# Designing an antibody Fv against an archaeal sigma-70 region 4 domain protein

A tryptophan on one of the target's helices offers a broad aromatic face to the binder. Around it lie tyrosines, charged side chains and a short loop containing an asparagine. The target is an archaeal RNA polymerase sigma factor 70 region 4 type 2 domain-containing protein, possibly just one domain of it, and the binder is an antibody Fv.

Target sequence: MKNNKKKEEYISIPSHVLKDRTLSVLEALVEYLKEKQNLTYHEISILINRDERNIWTVYSRAKKKRENARKRNKK

Starting design: VH: EVQLLESGGGLVRPGGSLRLSCAASEFTFSDNWMVWVRQAPGKGLEWVSAIKNNNGKIYYADSVKSRFTISRDNSKNTLYLQMNSLRAEDTAVYYCARFNTGGVPGAGLWGRGTLVTVSS VL: QSVLTQPPSVSAAPGQKVAVSCSGSSSIKNMYDLSWYQQLPGTAPKLLIYDAISRPSGIPDRFSGSKSGTSATLGITGLQTGDEADYYCGTWDHSLDALVFGGGTRLTVL

The predicted pose of the binder on its target:
């Protein structure tokens, strides 16, 4: 029995987000939440219970990995 | 070309009402935070209101609470600002902007603005 | 009382460099998502820097951003007369649930 009095915000994450092996699982998750769900660092930190500085660092790492992958594929 | 275009500005007496519109083109409107920002002549930027993309949560600056109402019609890709009980200090250029899109925080896309003048 | 404080003006000669500061009040915890905006005379603002340090596509690398604690800095090198504009910092303040802007800094290129 589902009760309306207990509401939790959920965001569905398509399984294909985790197929990309360029990024770690956490990097792929944070990238998705930032870019496709348009969440702020603050909102992500609450959603996945991680420090905002950590979320910023993880996203910065993901961006660097994406940039490096593009350079390798410059043919 | 991705664009925002405001309309509905004009001259109105104190206590009057205006409805501003912001038409979006070439992007899916419902996936974006939208904001209104105003600028009085010769002054800086002042945020007015925001509406979030996912849960539709709405925020207002204290200076406009209860007098202004932000809304959007996603089927028409249009953002609205209903402004009631207008005061002289509401005189400004009103910009709409797309906020927090594609992992880029802040207002990455702005309209050209529409002028609202509140004068007797 | 401003949540974000900027100097009202800065100036430098063409080819020189300048820095524009943005300081947060006690409600500001960090500058991780701080943005900078350029407003050329008679135009709408344009996003110049996001995430305190990142440039959107089309912004030349002579514009740079940095952060330290609850302060941020916009750096402009190789100044051009076309850089004369008002510059604003802005961020979403989660304690106020509001988008806040600094008061703006007018850059004059002499």
């Amino acid at each position: 029995m589902k009760n309306n009095k207990k509401k939790e915000e959920y965001i569905s994450i398509p399984s294909h987000v985790l197929k990309d092996r360029t990024l770690s699982v956490l990097e792929a998750l944070v990238e998705y939440l930032k870019e496709k769900q348009n969440l702020t660092y603050h909102e992500i930190s609450i959603l996945i219970n991680r420090d905002e500085r950590n979320i910023w660092t993880v996203y910065s790492r993901a961006k660097k990995k994406r940039e490096n992958a593009r350079k390798r594929n410059k043919k | 070309e991705v664009q925002l275009l405001e309309s509905g500005g004009g001259l109105v007496r104190p206590g009057g009402s205006l409805r501003l519109s912001c038409a979006a083109s070439e992007f899916t409107f419902s996936d974006n935070w939208m904001v209104w920002v105003r600028q009085a002549p010769g002054k800086g930027l002042e945020w007015v209101s925001a509406i979030k993309n996912n849960n539709g949560k709405i925020y207002y600056a204290d200076s406009v609470k209860s007098r202004f109402t932000i809304s959007r019609d996603n089927s028409k890709n249009t953002l609205y600002l209903q402004m009631n009980s207008l005061r002289a200090e509401d005189t400004a250029v009103y910009y709409c902007a797309r906020f927090n899109t594609g992992g880029v925080p802040g207002a990455g896309l702005w309209g050209r603005g529409t002028l609202v003048t509140v004068s007797s | 009382q401003s949540v974000l404080t900027q100097p009202p003006s800065v100036s430098a000669a063409p080819g020189q460099k300048v820095a524009v500061s943005c300081s947060g009040s006690s409600s500001i915890k960090n500058m991780y998502d701080l943005s900078w905006y350029q407003q050329l005379p008679g135009t709408a603002p344009k996003l110049l820097i996001y995430d305190a340090i990142s440039r959107p596509s089309g912004i030349p690398d002579r514009f740079s951003g940095s952060k330290s604690g609850t302060s941020a800095t916009l750096g402009i090198t190789g100044l051009q007369t076309g850089d004369e504009a008002d510059y604003y910092c802005g961020t979403w303040d989660h304690s106020l649930d509001a988008l806040v802007f600094g008061g703006g800094t007018r850059l004059t290129v002499l």

Structures and outcomes here are all computed: a prediction decides each, with no assay behind it. Numbering is sequential along each chain.

At the start, the light chain covers target Y41 and the tryptophan, W56, while the heavy chain contacts target K34, N38 and E43. Each trial makes replacements in the current lead, initially the starting design.

## Trial 1: light-chain Y32P

We look first at light-chain Y32P, which is predicted to reduce binding. In CDR-L1, the tyrosine lies against target Y41, E52, R53 and W56. Proline keeps Y41 and W56, including the backbone hydrogen bond to W56, but no longer reaches E52 or R53. Light-chain framework K67 also comes off W56. The small ring probably covers too little of this surface.

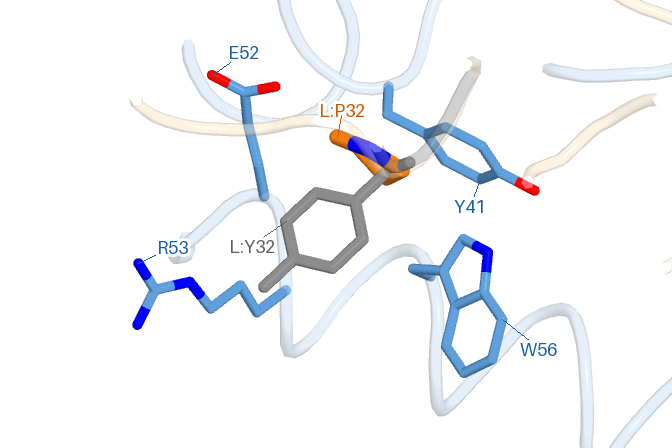
Light-chain Y32P beside target Y41, E52, R53 and W56, with the old side chain gray, the new one orange and target residues blue. Only one of the repeated predictions is pictured each time, with dashes for its possible hydrogen bonds; the text counts only contacts that most of the models share.

## Trial 2: light-chain Y32W and S54A

For the light-chain Y32W and S54A variant, predicted affinity falls relative to the current lead. Tryptophan retains target E52, R53 and W56 but gives up Y41. In CDR-L2, alanine grazes target K63 much as serine does. The lost Y41 packing is the likelier cause, suggesting that shape matters as well as size, though the replacements are not separated.

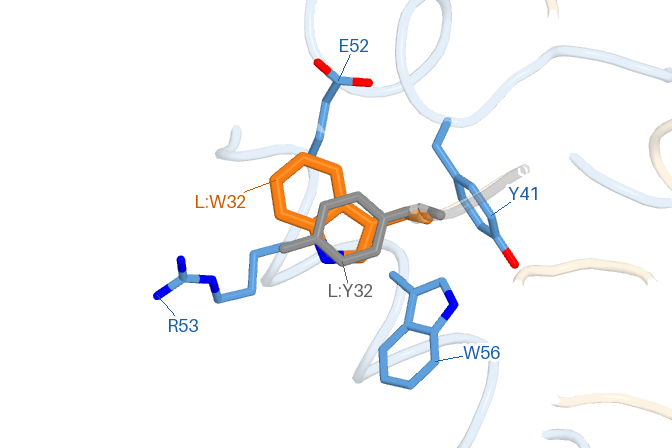
Light-chain Y32W with target Y41, E52, R53 and W56.

## Trial 3: heavy-chain K52R and G103D

Applied together, heavy-chain K52R and G103D are predicted to be neutral. Arginine in CDR-H2 preserves the salt bridge to target E43 and adds a hydrogen bond to the N38 backbone, while heavy-chain W33 settles against target T40. In CDR-H3, aspartate loses glycine's backbone hydrogen bonds to target K34 and puts negative charge near E35. Light-chain D51 also loses its salt bridge to target K63. Gains and losses may cancel.

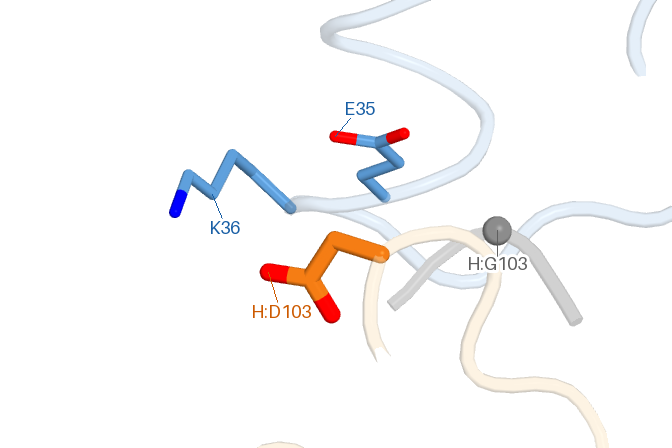
Heavy-chain G103D near target E35 and K36, with the old binder laid onto the new pose.

## Trial 4: heavy-chain N32P and N55D

Next come heavy-chain N32P and N55D, with no predicted change in binding. CDR-H1 position 32 only brushes target N38 with either residue, and CDR-H2 position 55 loses a faint contact with target E9. The pose shifts, and light-chain Y50 packs against target K63. Neither asparagine seems to contribute much, so the starting design stays.

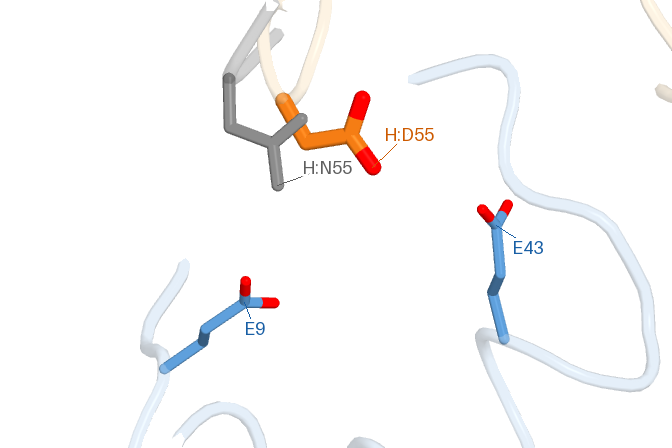
Heavy-chain N55D with target E9 and E43.

## Trial 5: heavy-chain G103E and light-chain H94R

With heavy-chain G103E and light-chain H94R, predicted affinity drops. Glutamate gives up the hydrogen bonds to target K34 and merely skims E35. In CDR-L3, arginine keeps histidine's packing on target H42 and forms a salt bridge to E52, but leaves T40, which heavy-chain W33 now contacts. The new charge pair evidently does not compensate, and either replacement could be responsible.

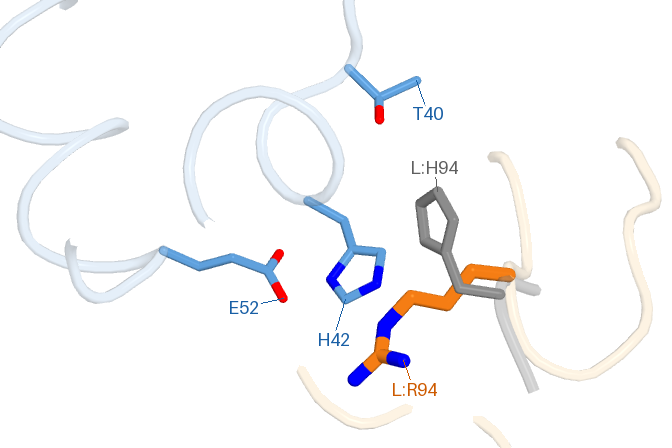
Light-chain H94R with target T40, H42 and E52.

## Trial 6: heavy-chain N54M, G102N and G103H

Heavy-chain N54M, G102N and G103H are together predicted to be neutral. The CDR-H3 glycines' hydrogen bonds to target N38 and K34 give way to glancing contacts around E35 and K36. In CDR-H2, methionine finds target I11 and L39 where asparagine has no stable partner, and light-chain H94 gains a hydrogen bond to target T40. The added hydrophobic packing may offset the CDR-H3 losses.

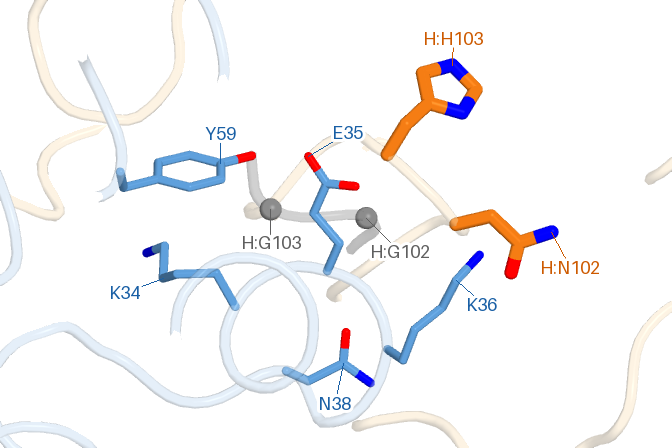
Heavy-chain G102N and G103H with target K34, E35, K36, N38 and Y59.

## Trial 7: light-chain Y32Q and D51Y

For light-chain Y32Q with D51Y, the prediction is a large loss of binding. The variant cannot be placed reliably on the target, so its contacts are unknown. In the current lead, CDR-L2 D51 hydrogen-bonds to target Y41 and pairs with K63, while light-chain Y32 packs on Y41 and W56. Removing both the charge and that ring plausibly undermines the light chain's hold.

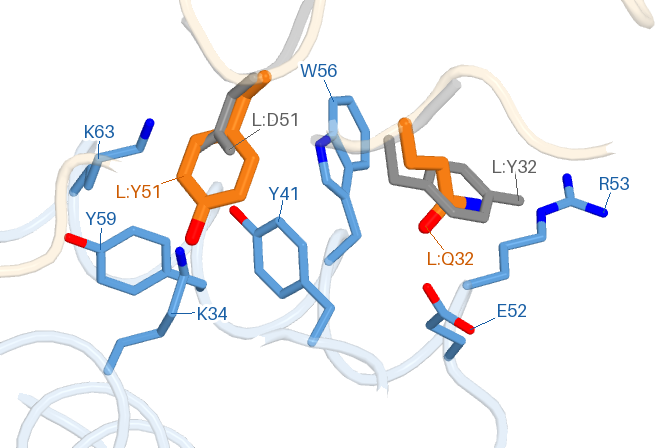
Light-chain D51Y and Y32Q laid onto the earlier design's pose, with target K34, Y41, E52, R53, W56, Y59 and K63.

## Trial 8: heavy-chain G102D and light-chain I53W

The heavy-chain G102D and light-chain I53W variant has lower predicted affinity. Aspartate trades glycine's backbone hydrogen bond to target N38 for marginal contacts with E35, N38 and Y59. In CDR-L2, tryptophan rests on target W56 as isoleucine does, gaining no new partner. An acid near target E35 may be unfavorable, but the bulkier ring could also contribute.

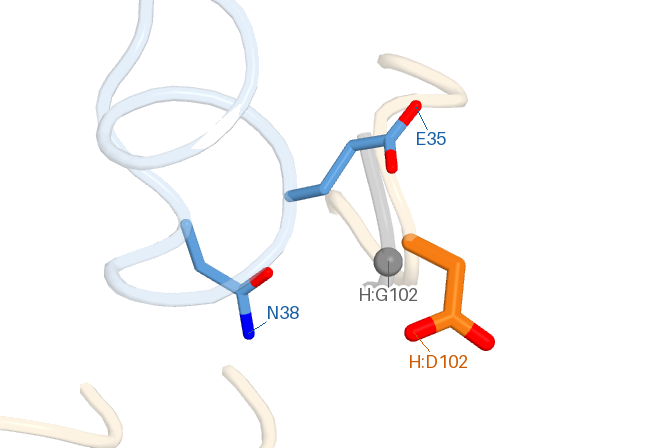
Heavy-chain G102D with target E35 and N38.

## Trial 9: heavy-chain D31A and G103I, light-chain Y32D

Heavy-chain D31A and G103I with light-chain Y32D are predicted to be strongly detrimental. No trustworthy pose emerges. The replaced heavy-chain residues, in CDR-H1 and CDR-H3, supply backbone hydrogen bonds to target N38 and K34. At light-chain 32, a small acid replaces the ring beside target E52. That looks a poor match, but the blame cannot be divided.

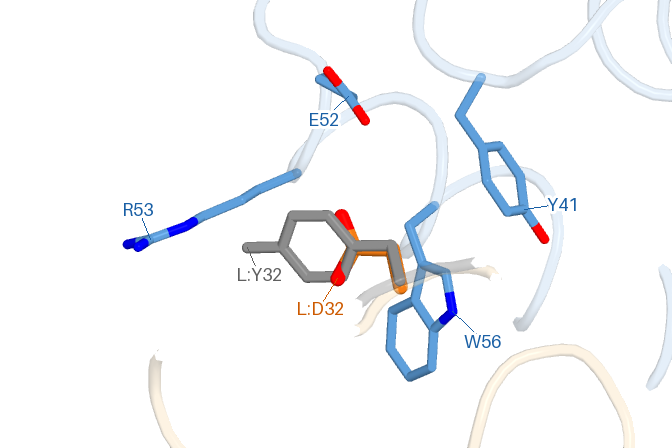
Light-chain Y32D with target Y41, E52, R53 and W56.

## Trial 10: heavy-chain F99P

Now we take heavy-chain F99P, which is predicted to enhance binding. The CDR-H3 phenylalanine has no lasting target contact, and proline only grazes target N38. Elsewhere, light-chain D51 gains a salt bridge to target K34. The effect is probably indirect, with removal of the bulky ring letting the loop settle differently. This variant becomes the current lead.

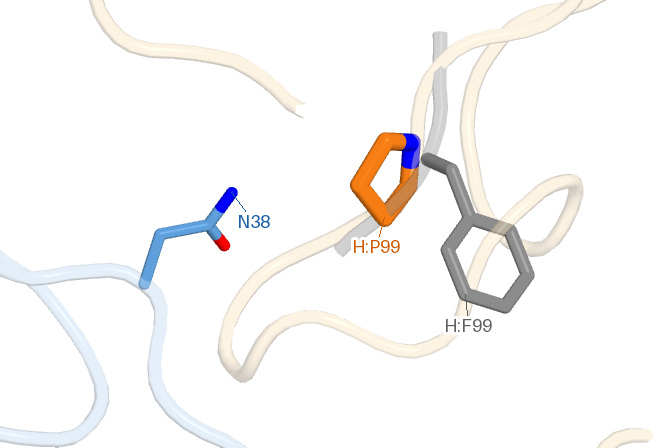
Heavy-chain F99P beside target N38.

## Trial 11: heavy-chain G102D and V104T, light-chain H94L

For heavy-chain G102D and V104T with light-chain H94L, predicted affinity falls. In CDR-H3, aspartate packs against target K34 and Y59 where glycine now just brushes K34, and threonine adds a faint K34 contact. Leucine keeps histidine's packing on target H42. These contacts do not explain the decline, although G102D has now appeared in both this weaker variant and that of trial 8.

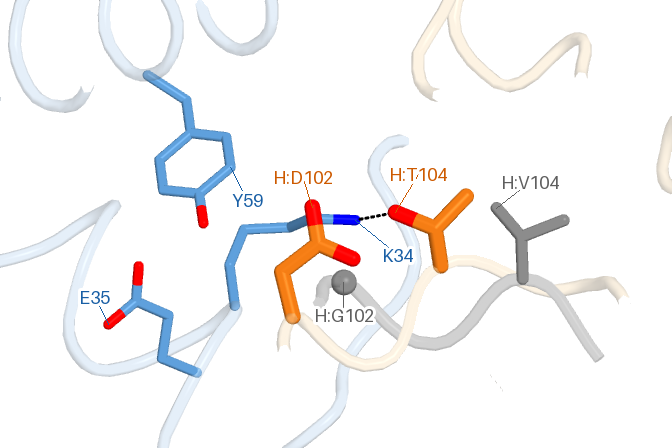
Heavy-chain G102D and V104T with target K34, E35 and Y59, the old binder laid onto the new pose.

## Trial 12: heavy-chain P99T and V104D

In this binder, heavy-chain P99T with V104D is predicted to be neutral. Threonine loses proline's slight contact with target N38, and aspartate skims K34, which valine does not reach. Heavy-chain W33 gains a hydrogen bond to the target N38 backbone, while light-chain D51 loses its bridge to K34. Neither proline nor that bridge seems indispensable, but the current lead keeps P99.

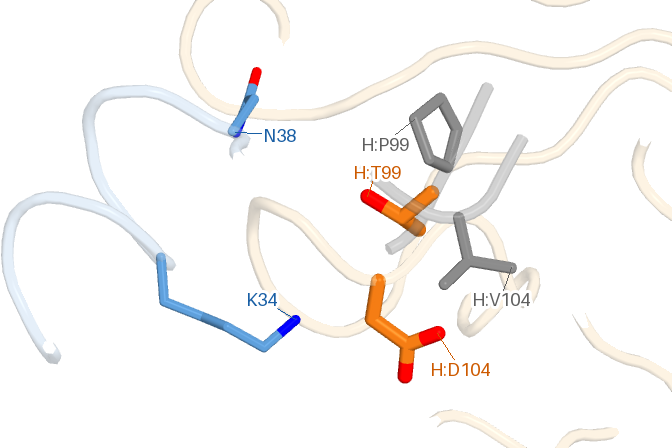
Heavy-chain V104D and P99T with target K34 and N38.

## Trial 13: heavy-chain N55F and P105E, light-chain S54F

For heavy-chain N55F and P105E with light-chain S54F, the predicted call is enhanced binding. Heavy-chain 55, previously unengaged, now packs against target E9, Y10 and I11. Light-chain 54 exchanges a hydrogen bond to target K63 for packing along Y59, S60 and K63. CDR-H3 position 105 stays clear of the target.

Heavy-chain N53 and N54 also gain hydrogen bonds to the target Q37 backbone, and heavy-chain W33 packs on N38. The phenylalanines plausibly help by burying surface on both flanks of the site, though neither is tested alone. All three replacements are carried forward.

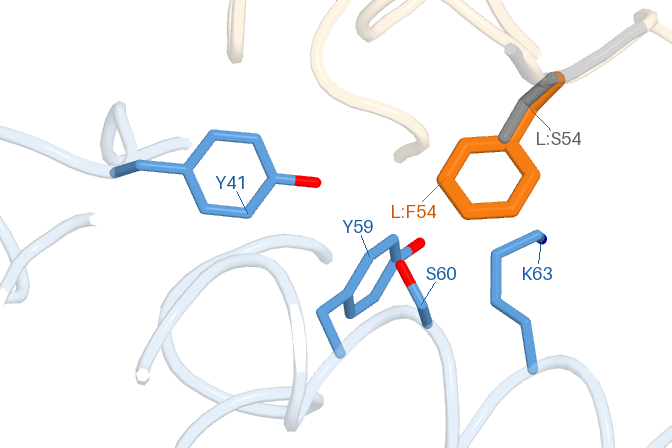
Light-chain S54F with target Y41, Y59, S60 and K63.

## Trial 14: heavy-chain K52R

For the heavy-chain K52R variant, predicted affinity stays level. Both side chains form the salt bridge to target E43. Heavy-chain W33 gains a hydrogen bond to the target N38 backbone and heavy-chain F55 reaches L39, but heavy-chain K57 loses a bridge to target E9. Either positive residue appears to serve, and lysine stays.

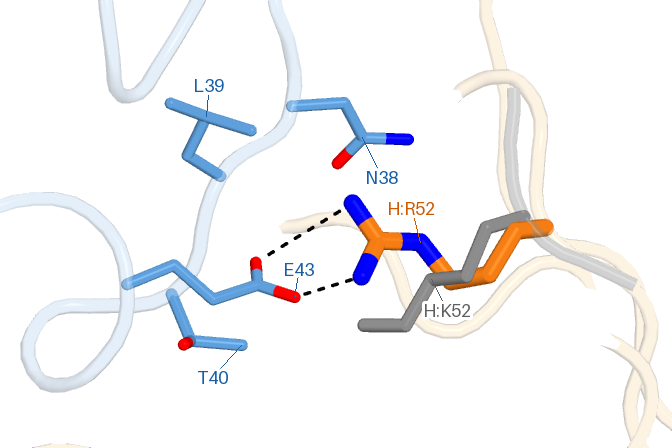
Heavy-chain K52R with target N38, L39, T40 and E43.

## Trial 15: light-chain H94D

On its own, light-chain H94D is predicted to be neutral. Aspartate keeps the packing on target H42 but loses histidine's hydrogen bond and packing with T40. Light-chain W92 moves against target T40, and light-chain D33 bonds to the Y41 backbone. These neighbors may make up the difference.

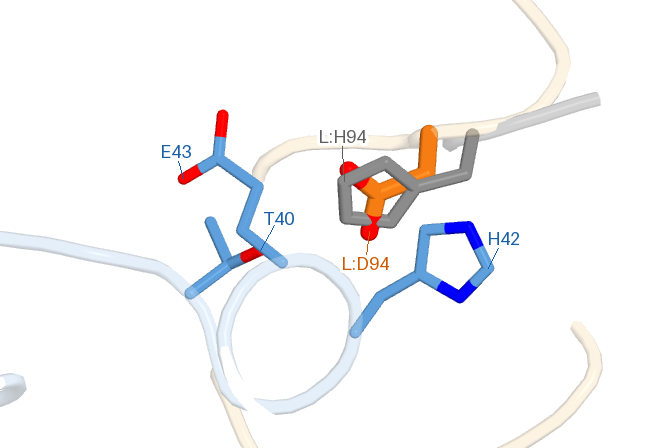
Light-chain H94D with target T40, H42 and E43.

## Trial 16: heavy-chain N54Q and V104A, light-chain Y50R

Here we have heavy-chain N54Q and V104A with light-chain Y50R, and predicted binding is about unchanged. Glutamine moves a hydrogen bond from the target Q37 backbone to that of Y10, and alanine drops a faint K36 contact. At framework position 50, arginine bonds to and packs on target Y59, but replaces tyrosine's hydrogen bond to K63 with a nearby like charge.

Light-chain D33 gains bonds to target K34 and Y41, and heavy-chain T101 to N38. The repulsion may offset these gains.

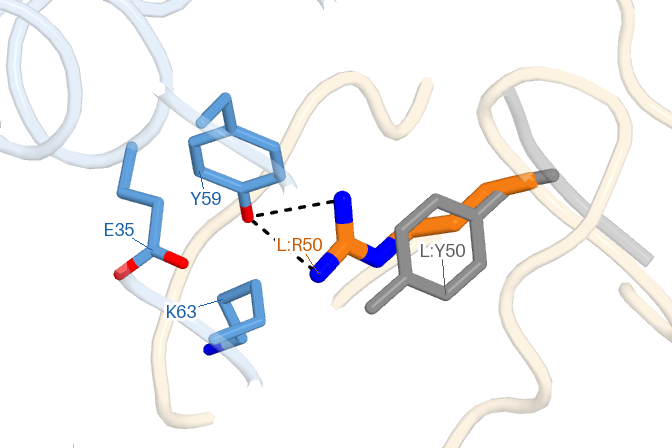
Light-chain Y50R with target E35, Y59 and K63.

## Trial 17: heavy-chain N54L

With heavy-chain N54L, predicted affinity holds steady. Leucine swaps the hydrogen bond to the target Q37 backbone for packing on L39, E43 and L47. Heavy-chain N53 and F55 gain contacts with target Q37 and E8 respectively, and light-chain D33 with Y41, while heavy-chain K57 loses its bridge to E9. This patch accepts a hydrophobic residue, but the exchange looks even.

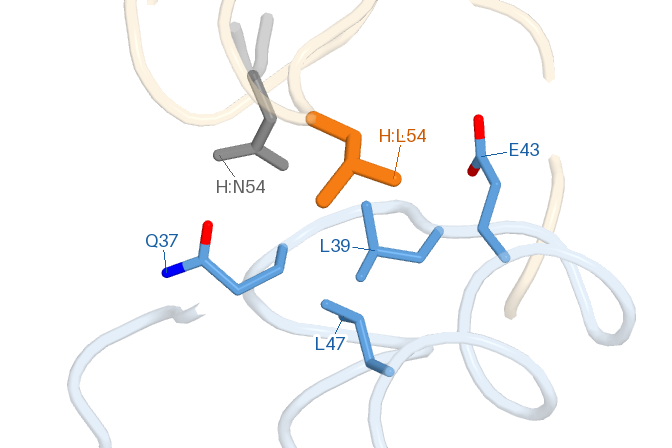
Heavy-chain N54L with target Q37, L39, E43 and L47.

## Trial 18: heavy-chain N32L and N54F

Applied to the current lead, heavy-chain N32L and N54F are predicted to be beneficial. Phenylalanine gives up the bond to the target Q37 backbone and lies on L39, E43 and I46. Leucine brushes target K36 as well as N38. Heavy-chain W33, N53 and R98 gain contacts with target T40, Q37 and N38 respectively, while heavy-chain K57 loses its bridge to E9.

A flat ring may suit this patch better than leucine does, but N32L could share the credit. Both replacements are kept.

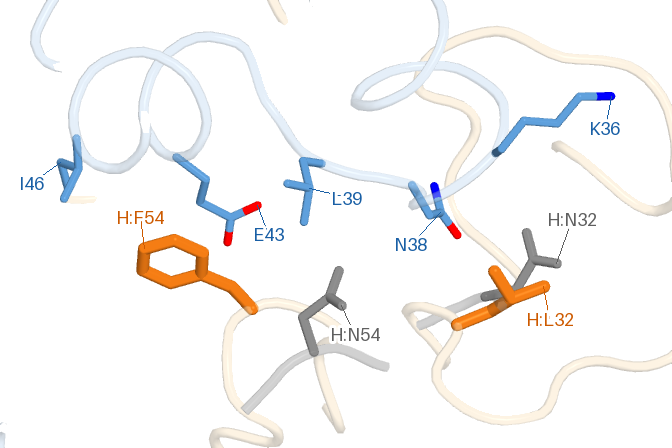
Heavy-chain N54F and N32L with target K36, N38, L39, E43 and I46, the old binder laid onto the new pose.

## The final design

The best design overall comes from trial 18 and carries heavy-chain N32L, N54F, N55F, F99P and P105E with light-chain S54F. It is predicted to bind far better than the starting design, with a confidently modelled interface.

Final sequence: VH: EVQLLESGGGLVRPGGSLRLSCAASEFTFSDLWMVWVRQAPGKGLEWVSAIKNFFGKIYYADSVKSRFTISRDNSKNTLYLQMNSLRAEDTAVYYCARPNTGGVEGAGLWGRGTLVTVSS VL: QSVLTQPPSVSAAPGQKVAVSCSGSSSIKNMYDLSWYQQLPGTAPKLLIYDAIFRPSGIPDRFSGSKSGTSATLGITGLQTGDEADYYCGTWDHSLDALVFGGGTRLTVL

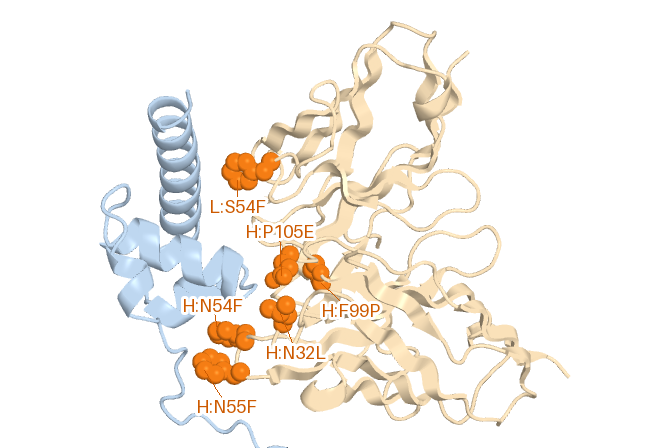
The whole final complex, with the target pale blue, the binder pale orange and side chains that differ from the start as orange spheres.

## What this target wants

The predictions favor keeping the light-chain core on target Y41 and W56. Tyrosine at light-chain 32 spans both, and every variant replacing it fares worse. Light-chain D51 offers an acid to target K34 and a hydrogen bond to Y41, while light-chain I53 and K67 rest on W56.

The target loop from N38 to T40 is met by hydrogen-bonding groups and close packing from heavy-chain W33, R98, P99 and T101, with light-chain H94 at T40 and H42. Target E43 is matched by a positive side chain, lysine or arginine, at heavy-chain 52.

On the flanks, the predictions favor aromatic rings, although each arrives alongside other replacements: heavy-chain F54 on target L39 and I46, heavy-chain F55 on Y10 and L47, and light-chain F54 on Y59 and K63. They argue against phenylalanine at heavy-chain 99 and, more tentatively, against an acid at heavy-chain 102. Acids near target E35 and added positive charge beside K63 bring no predicted gain in the combinations tried.